# Interface changes in a minibinder designed against asparagine synthetase B

The target was asparagine synthetase B from Bacteroidota, possibly a single domain of it.

Target sequence: MKKSLVLVIIMFLGTLSSVNAQKFAGLQKSPTDISYAKKDRNAKPEIKVVYSRPQKKGRKIFGSLAAYDKVWRTGADEATEIRFSQDVKMGDKAIKTGTYSLFTIPGEKEWTIIINSDLDSWGAYSYDKSKDVARIKVPVASGDELEVFSIAFKKVDKGYHMVMGWDTTRVEVPFYL

Starting binder: QSLNEEIEDLKTFINIVLEFLKFLRNIVKEKYDDDDAFEIMMKIEYFAQDLKQIEEKLEKIQQ

In silico complex, binder last:
Amino acid sequence: MKKSLVLVIIMFLGTLSSVNAQKFAGLQKSPTDISYAKKDRNAKPEIKVVYSRPQKKGRKIFGSLAAYDKVWRTGADEATEIRFSQDVKMGDKAIKTGTYSLFTIPGEKEWTIIINSDLDSWGAYSYDKSKDVARIKVPVASGDELEVFSIAFKKVDKGYHMVMGWDTTRVEVPFYL
Amino acid sequence: QSLNEEIEDLKTFINIVLEFLKFLRNIVKEKYDDDDAFEIMMKIEYFAQDLKQIEEKLEKIQQ
């Protein structure tokens, strides 16, 4: 007598169990941050970098965690993104306005800086050298120990130097406008 | 077996290993916290880079 009603209720309850709530990611342990190159505090940025900032946490960094002579995402998680609001020169290499990935090859005495047209890489696993737009080499300098990987800009004549630091390692990348 | 056929066998093996590293990468990305995931991912990425360089050298030999 009531068996068909029970079957209908069981089937209806089964369909309700297929509804899924939206999942949201937790906070990243290597936070995403933004660094700007601007003429002044009120200007629109001429260069914008979006990158994730890993911490040292007692590890030896370049030559160990970040191997020499290997392509690095220049951060954690997503590959570092760099946007030029106009044409620039990285050293003597011309780069058109647009958004690019920033990869690096750390070395003991110098780094290779790579501007690449392939976007949305998580890490360097899918790094495609055929998409490189520009490469230069820059010398390694030293600084005070820096716990968190950091990118900042300093003004120079006719442009900026992008300064990258982590641990006691420093590199500067010249951008001219 | 010809040299070219031996090289193709090696490239096939390299691609099998690359697919396994991709599988491990996806597991690590999904299942571990940032510190462990970050360090393991760096090692996986460096190994994949070495294998891709070997594959490029093998292709150059075939030319």

All structures and binding outcomes were computational predictions, not measurements.

## 1. Arg25Met + Lys29His

For Arg25Met + Lys29His, in the binder's first helix, the prediction was essentially no difference. Met25 still lay against target Trp122 and Tyr125 but lacked arginine's hydrogen bond to the Trp122 backbone, and His29 made no stable contact. Binder Asn26 now reached Trp122, perhaps compensating. The starting design remained the reference.

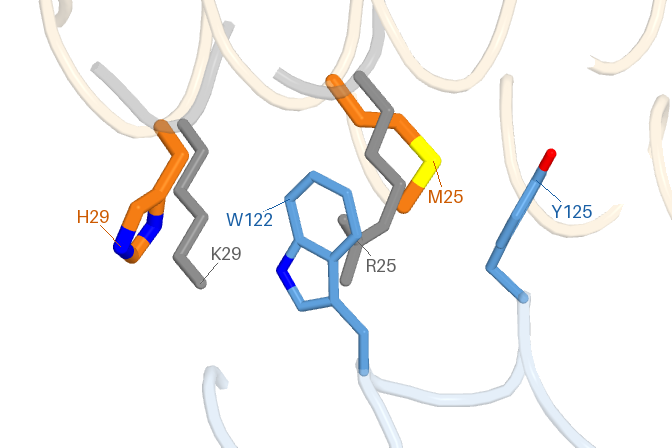
Arg25Met + Lys29His beside target Trp122 and Tyr125, with old side chains gray, new ones orange and target residues blue. Each close-up shows one of several predicted models, with close polar atoms joined by dashes; the description keeps to bonds found in a majority of the models.

## 2. Glu45Arg + Asp50Asn

With Glu45Arg + Asp50Asn in the second helix, the binder's predicted hold loosened greatly, and the pair was discarded. Glu45 and Asp50 had formed salt bridges with target Arg73 and Lys70, respectively. The variant could not be placed reliably, so repulsion between the new arginine and Arg73 was only a plausible explanation.

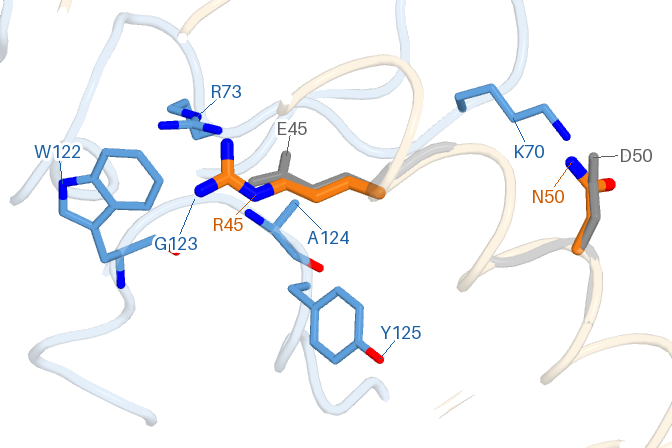
Glu45Arg + Asp50Asn superimposed on the reference pose, near target Lys70, Arg73 and Tyr125.

## 3. Tyr32Lys + Met41Ser

Predicted affinity following Tyr32Lys + Met41Ser turned out higher. In the binder's loop, Tyr32 had made no lasting contact, whereas Lys32 formed a salt bridge with target Glu78, touched Gln28, Asp77 and Trp122, and shared a backbone hydrogen bond with target Lys29. In the second helix, Ser41 exchanged methionine's packing against Trp122 for a hydrogen bond to target Arg73. Either change could have supplied the gain. This variant became the reference.

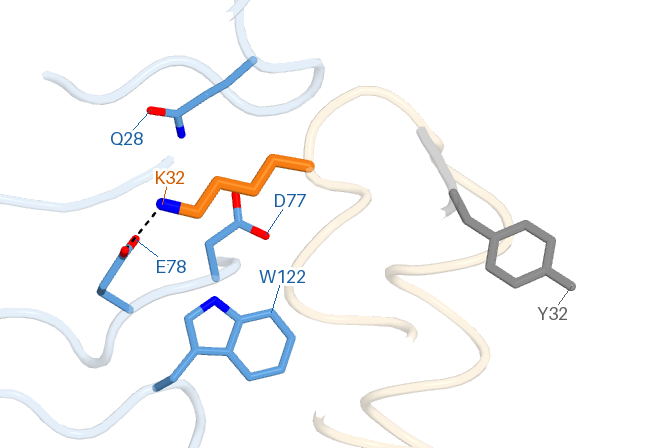
Tyr32Lys near target Gln28, Asp77, Glu78 and Trp122, with the old binder superimposed on the new pose.

## 4. Arg25Glu + Phe38Lys

For Arg25Glu + Phe38Lys, the prediction was worse binding. Phe38, in the second helix, had rested on a nonpolar patch formed by target Pro54, Leu65 and Ala76. Lys38 instead bonded to target Ser30 and Asp77, while Glu25 kept its contact with target Trp122 but lost Tyr125. Salt bridges to target Arg59 also disappeared. Vacating the patch probably contributed, and the reference was kept.

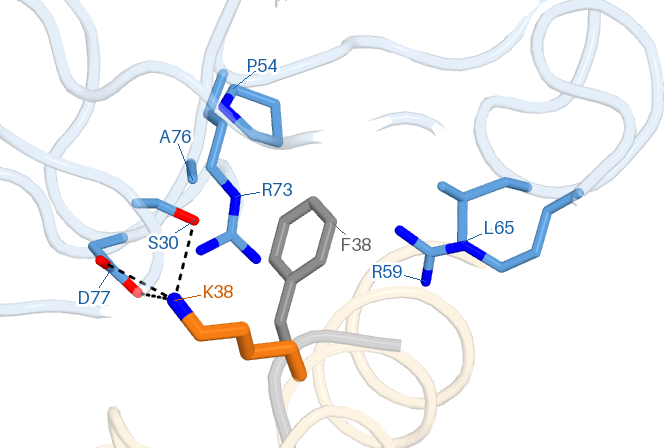
Phe38Lys among target Ser30, Pro54, Leu65, Ala76 and Asp77.

## 5. Leu21Ser + Tyr46Asn

With Leu21Ser + Tyr46Asn present, the modelled hold loosened sharply. Tyr46, in the second helix, had covered target Ala66, Ala67 and Lys70 and hydrogen-bonded to the Ala67 backbone; the smaller Asn46 reached only Lys70. In the first helix, Ser21 gained a hydrogen bond to target Tyr125, which leucine had only grazed. Losing the ring was a likely cost, although removing leucine might also have destabilized the binder. Neither change was retained.

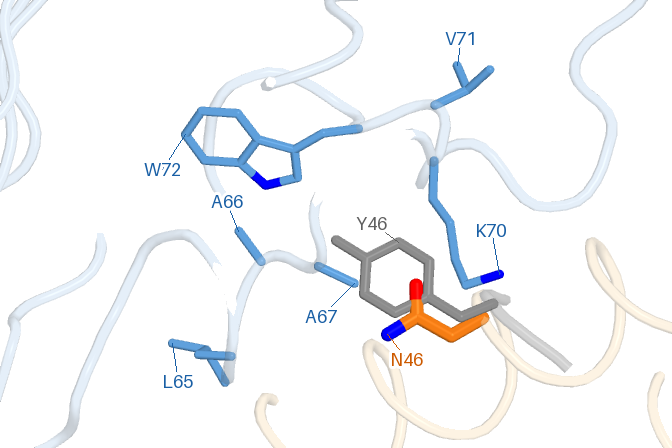
Tyr46Asn beside target Ala66, Ala67 and Lys70.

## 6. Ser41Glu + Glu45Ala

Computed affinity following Ser41Glu + Glu45Ala was lower, so the reference stood. Glu45 had paired with target Arg73 and hydrogen-bonded to the backbone of target Ala124, whereas Ala45 offered only packing. Glu41 took over both polar interactions, but binder Lys22 and Lys32 lost backbone hydrogen bonds. An acid one helical turn away was apparently not an equivalent replacement.

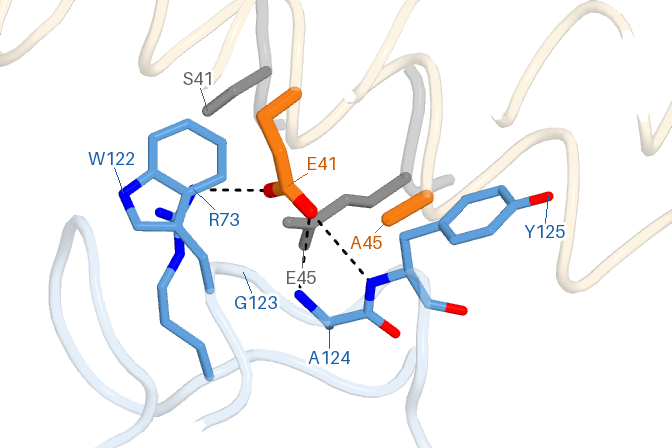
Ser41Glu + Glu45Ala near target Arg73 and the Trp122–Tyr125 loop.

## 7. Ile44Asp + Glu45Gln

Ile44Asp + Glu45Gln was predicted to bind worse and was set aside. Neutral Gln45 preserved the hydrogen bond to target Ala124 but not the salt bridge with Arg73. Asp44 touched target Tyr125, as isoleucine had, while binder Leu18 and Lys22 lost their backbone hydrogen bonds to it. Either removing the charge at 45 or placing one against the aromatic ring could have been responsible.

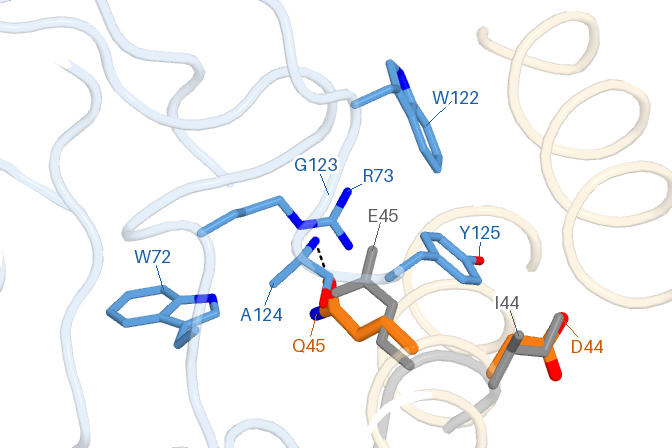
Ile44Asp + Glu45Gln beside target Arg73, Ala124 and Tyr125.

## 8. Ile44Val + Tyr46Leu

With Ile44Val + Tyr46Leu, the expected hold loosened, leaving the reference in place. Val44 maintained the contact with target Tyr125. Leu46 still met target Ala67 and Lys70 but lost Ala66 and the hydrogen bond to the Ala67 backbone, suggesting that nonpolar bulk alone could not replace tyrosine.

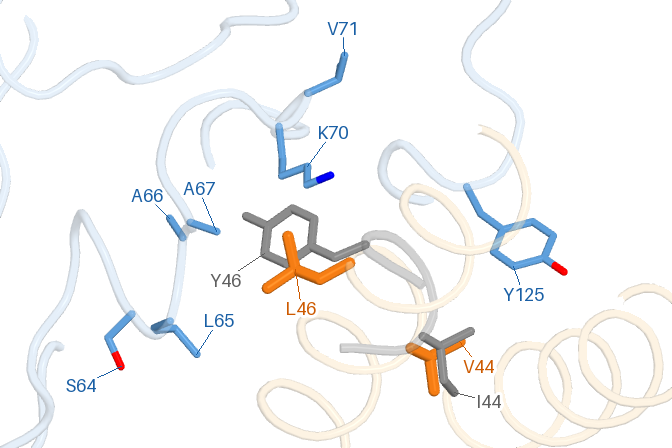
Ile44Val + Tyr46Leu with target Ala66, Ala67, Lys70 and Tyr125.

## 9. Phe38His + Glu45Leu

Predicted affinity following Phe38His + Glu45Leu turned out far lower. His38 touched the same target patch as phenylalanine, though with a more polar ring. Leu45 lay against target Arg73 and Tyr125 without glutamate's salt bridge or hydrogen bond. Binder Arg25 now sat near the like-charged Arg73, and the salt bridges to target Arg59 were lost. Uncompensated positive charge may have contributed, and both changes were dropped.

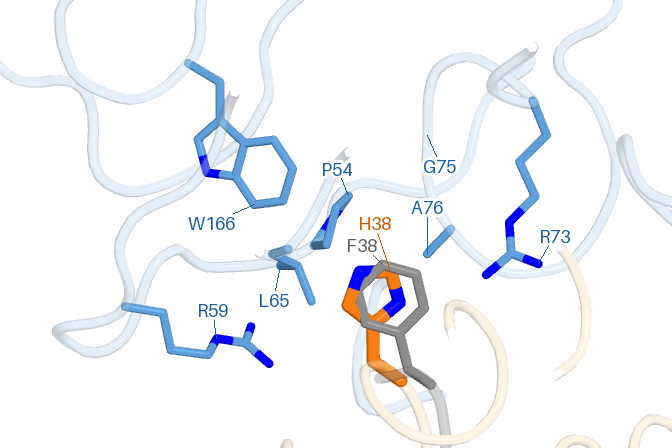
Phe38His among target Pro54, Leu65, Ala76 and Trp166.

## 10. Ser41Ala + Tyr46His

For Ser41Ala + Tyr46His, the prediction was weaker binding, and the reference was unchanged. Ala41 touched target Trp122 but could not reproduce serine's hydrogen bond to Arg73. His46 kept all of tyrosine's contacts. The lost hydrogen bond was thus the more visible cost, although a poorer fit of the smaller ring could not be excluded.

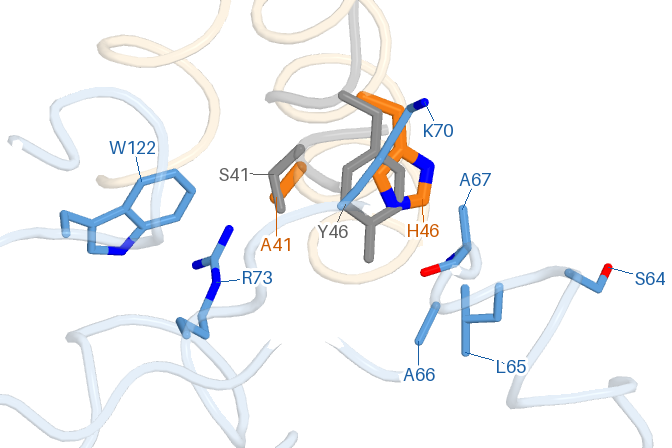
Ser41Ala + Tyr46His near target Ala67, Lys70, Arg73 and Trp122.

## 11. Lys29Arg + Phe38Leu

With Lys29Arg + Phe38Leu in the binder, its predicted hold tightened. Arg29 lay against target Trp122, as lysine had, and binder Arg25 regained its hydrogen bond to that residue's backbone. Leu38 stayed on target Pro54 and Ala76 but lost Leu65, and binder Lys32 lost its contacts with target Gln28 and Lys29. These contacts did not clearly explain the gain. The variant became the reference.

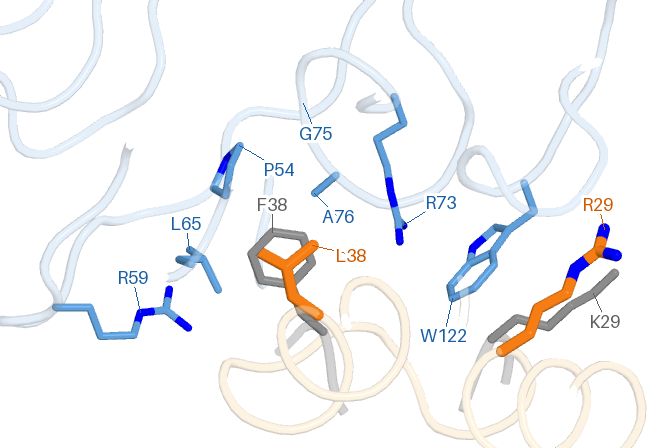
Lys29Arg + Phe38Leu with target Pro54, Leu65, Ala76 and Trp122.

## 12. Met42Asn + Glu45Asp

Modelled affinity following Met42Asn + Glu45Asp was higher. In the second helix, Met42 had packed against target Leu65, Ala66 and Trp72; Asn42 instead hydrogen-bonded to the Leu65 backbone and to Arg73. The shorter Asp45 gave up the Arg73 salt bridge but bonded to the backbone of target Tyr125 as well as Ala124. The changes may have been complementary, with asparagine engaging the arginine while the carboxylate held the loop. Both were carried into the new reference.

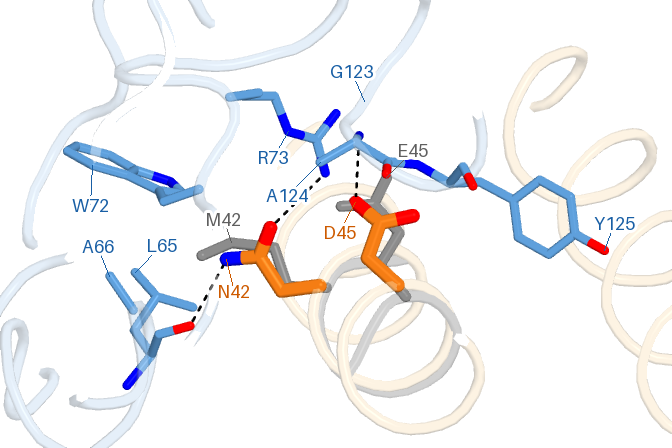
Met42Asn + Glu45Asp among target Leu65, Arg73, Ala124 and Tyr125.

## 13. Lys22Arg + Asp36Lys

For Lys22Arg + Asp36Lys, the prediction was no appreciable difference, and neither change was adopted. In the first helix, Arg22 rested against target Tyr125 much as lysine had. Position 36, in the second helix, made no stable target contact with either charge.

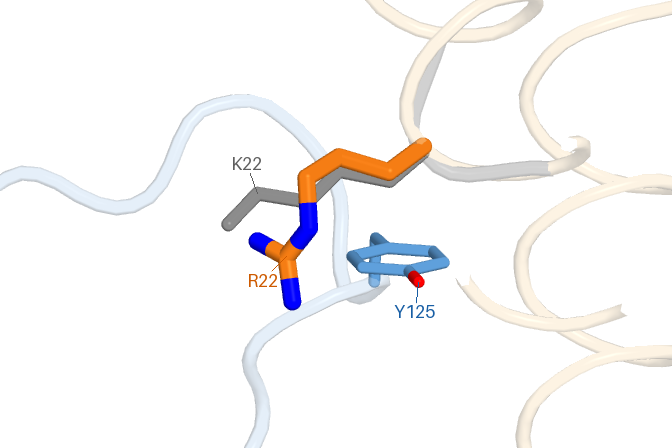
Lys22Arg beside target Tyr125.

## 14. Glu6Ile + Lys22Arg

With Glu6Ile + Lys22Arg present, the computed hold stayed about the same. Position 6, early in the first helix, had no steady target partner before or after, and Arg22 again met target Tyr125. Binder Asp34 lost its contact with target Lys29 at no evident cost. The reference was kept.

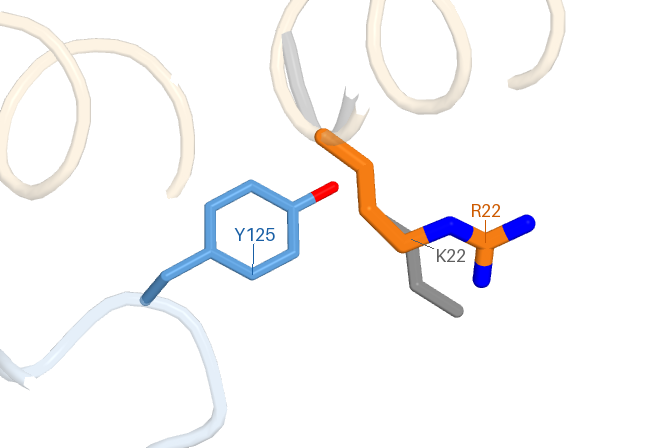
Lys22Arg shown with target Tyr125.

## 15. Lys32Trp + Leu38Ala

Expected affinity following Lys32Trp + Leu38Ala turned out lower. In the reference, Leu38 covered target Pro54, Leu65 and Ala76, whereas Ala38 scarcely reached Leu65. Binder Lys32 by then only brushed target Lys29, and Trp32 found no stable partner. The uncovered patch seemed the likelier cause, and a new salt bridge from binder Asp45 to target Arg73 did not offset the loss. The variant was rejected.

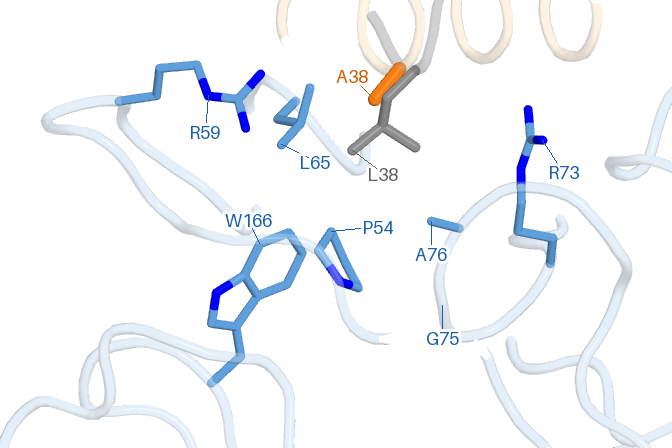
Leu38Ala near target Pro54, Leu65 and Ala76.

## 16. Glu19Leu + Asp50Asn

Glu19Leu + Asp50Asn was predicted to make little difference and was not adopted. Position 19, in the first helix, only skimmed target Tyr125 in either form, and Asn50 replaced the salt bridge to target Lys70 with a hydrogen bond. This tolerance pointed to Glu45Arg as the main liability in variant 2, although the reference had since changed.

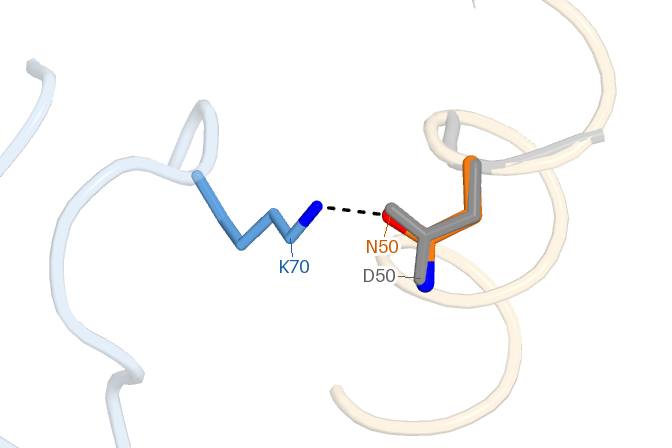
Asp50Asn beside target Lys70.

## The resulting design and the target's preferences

Variant 12 was the best design, combining Tyr32Lys + Met41Ser, Lys29Arg + Phe38Leu and Met42Asn + Glu45Asp. Its predicted binding was far better than that of the starting design, and its interface was modelled with confidence.

Final binder: QSLNEEIEDLKTFINIVLEFLKFLRNIVREKKDDDDALEISNKIDYFAQDLKQIEEKLEKIQQ

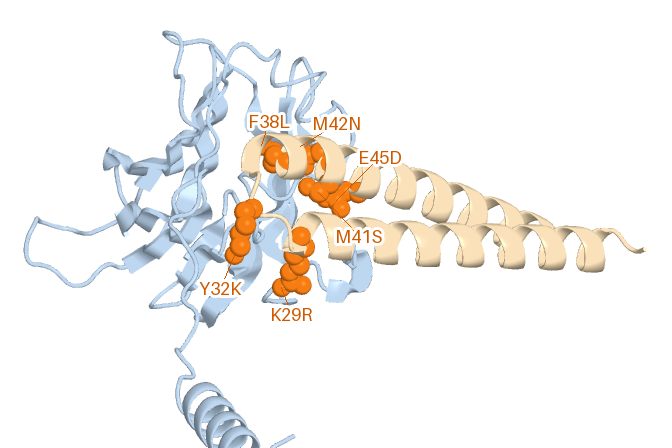
The whole final complex, with the target pale blue, the binder pale orange and side chains that differ from the start as orange spheres.

The predictions favored a binder whose first helix met target Trp122 and Tyr125 through the Leu18 backbone and long side chains at 22, 25 and 29, while the second helix carried most of the interface. There they favored a substantial nonpolar residue at 38, such as leucine, against target Pro54, Leu65 and Ala76; small polar residues, Ser41 and Asn42, toward target Arg73; an acid at 45 against the backbone of target Ala124 and Tyr125; and tyrosine at 46 across target Ala66, Ala67 and Lys70. A neutral hydrogen-bonding side chain appeared sufficient at 50, and positions 6, 19 and 36 tolerated the changes tried.

Because changes came in pairs, these preferences remained inferences. Within that limit, the predictions argued against a charged, polar or very small residue at binder position 38, against replacing Tyr46, and against removing the negative charge at 45.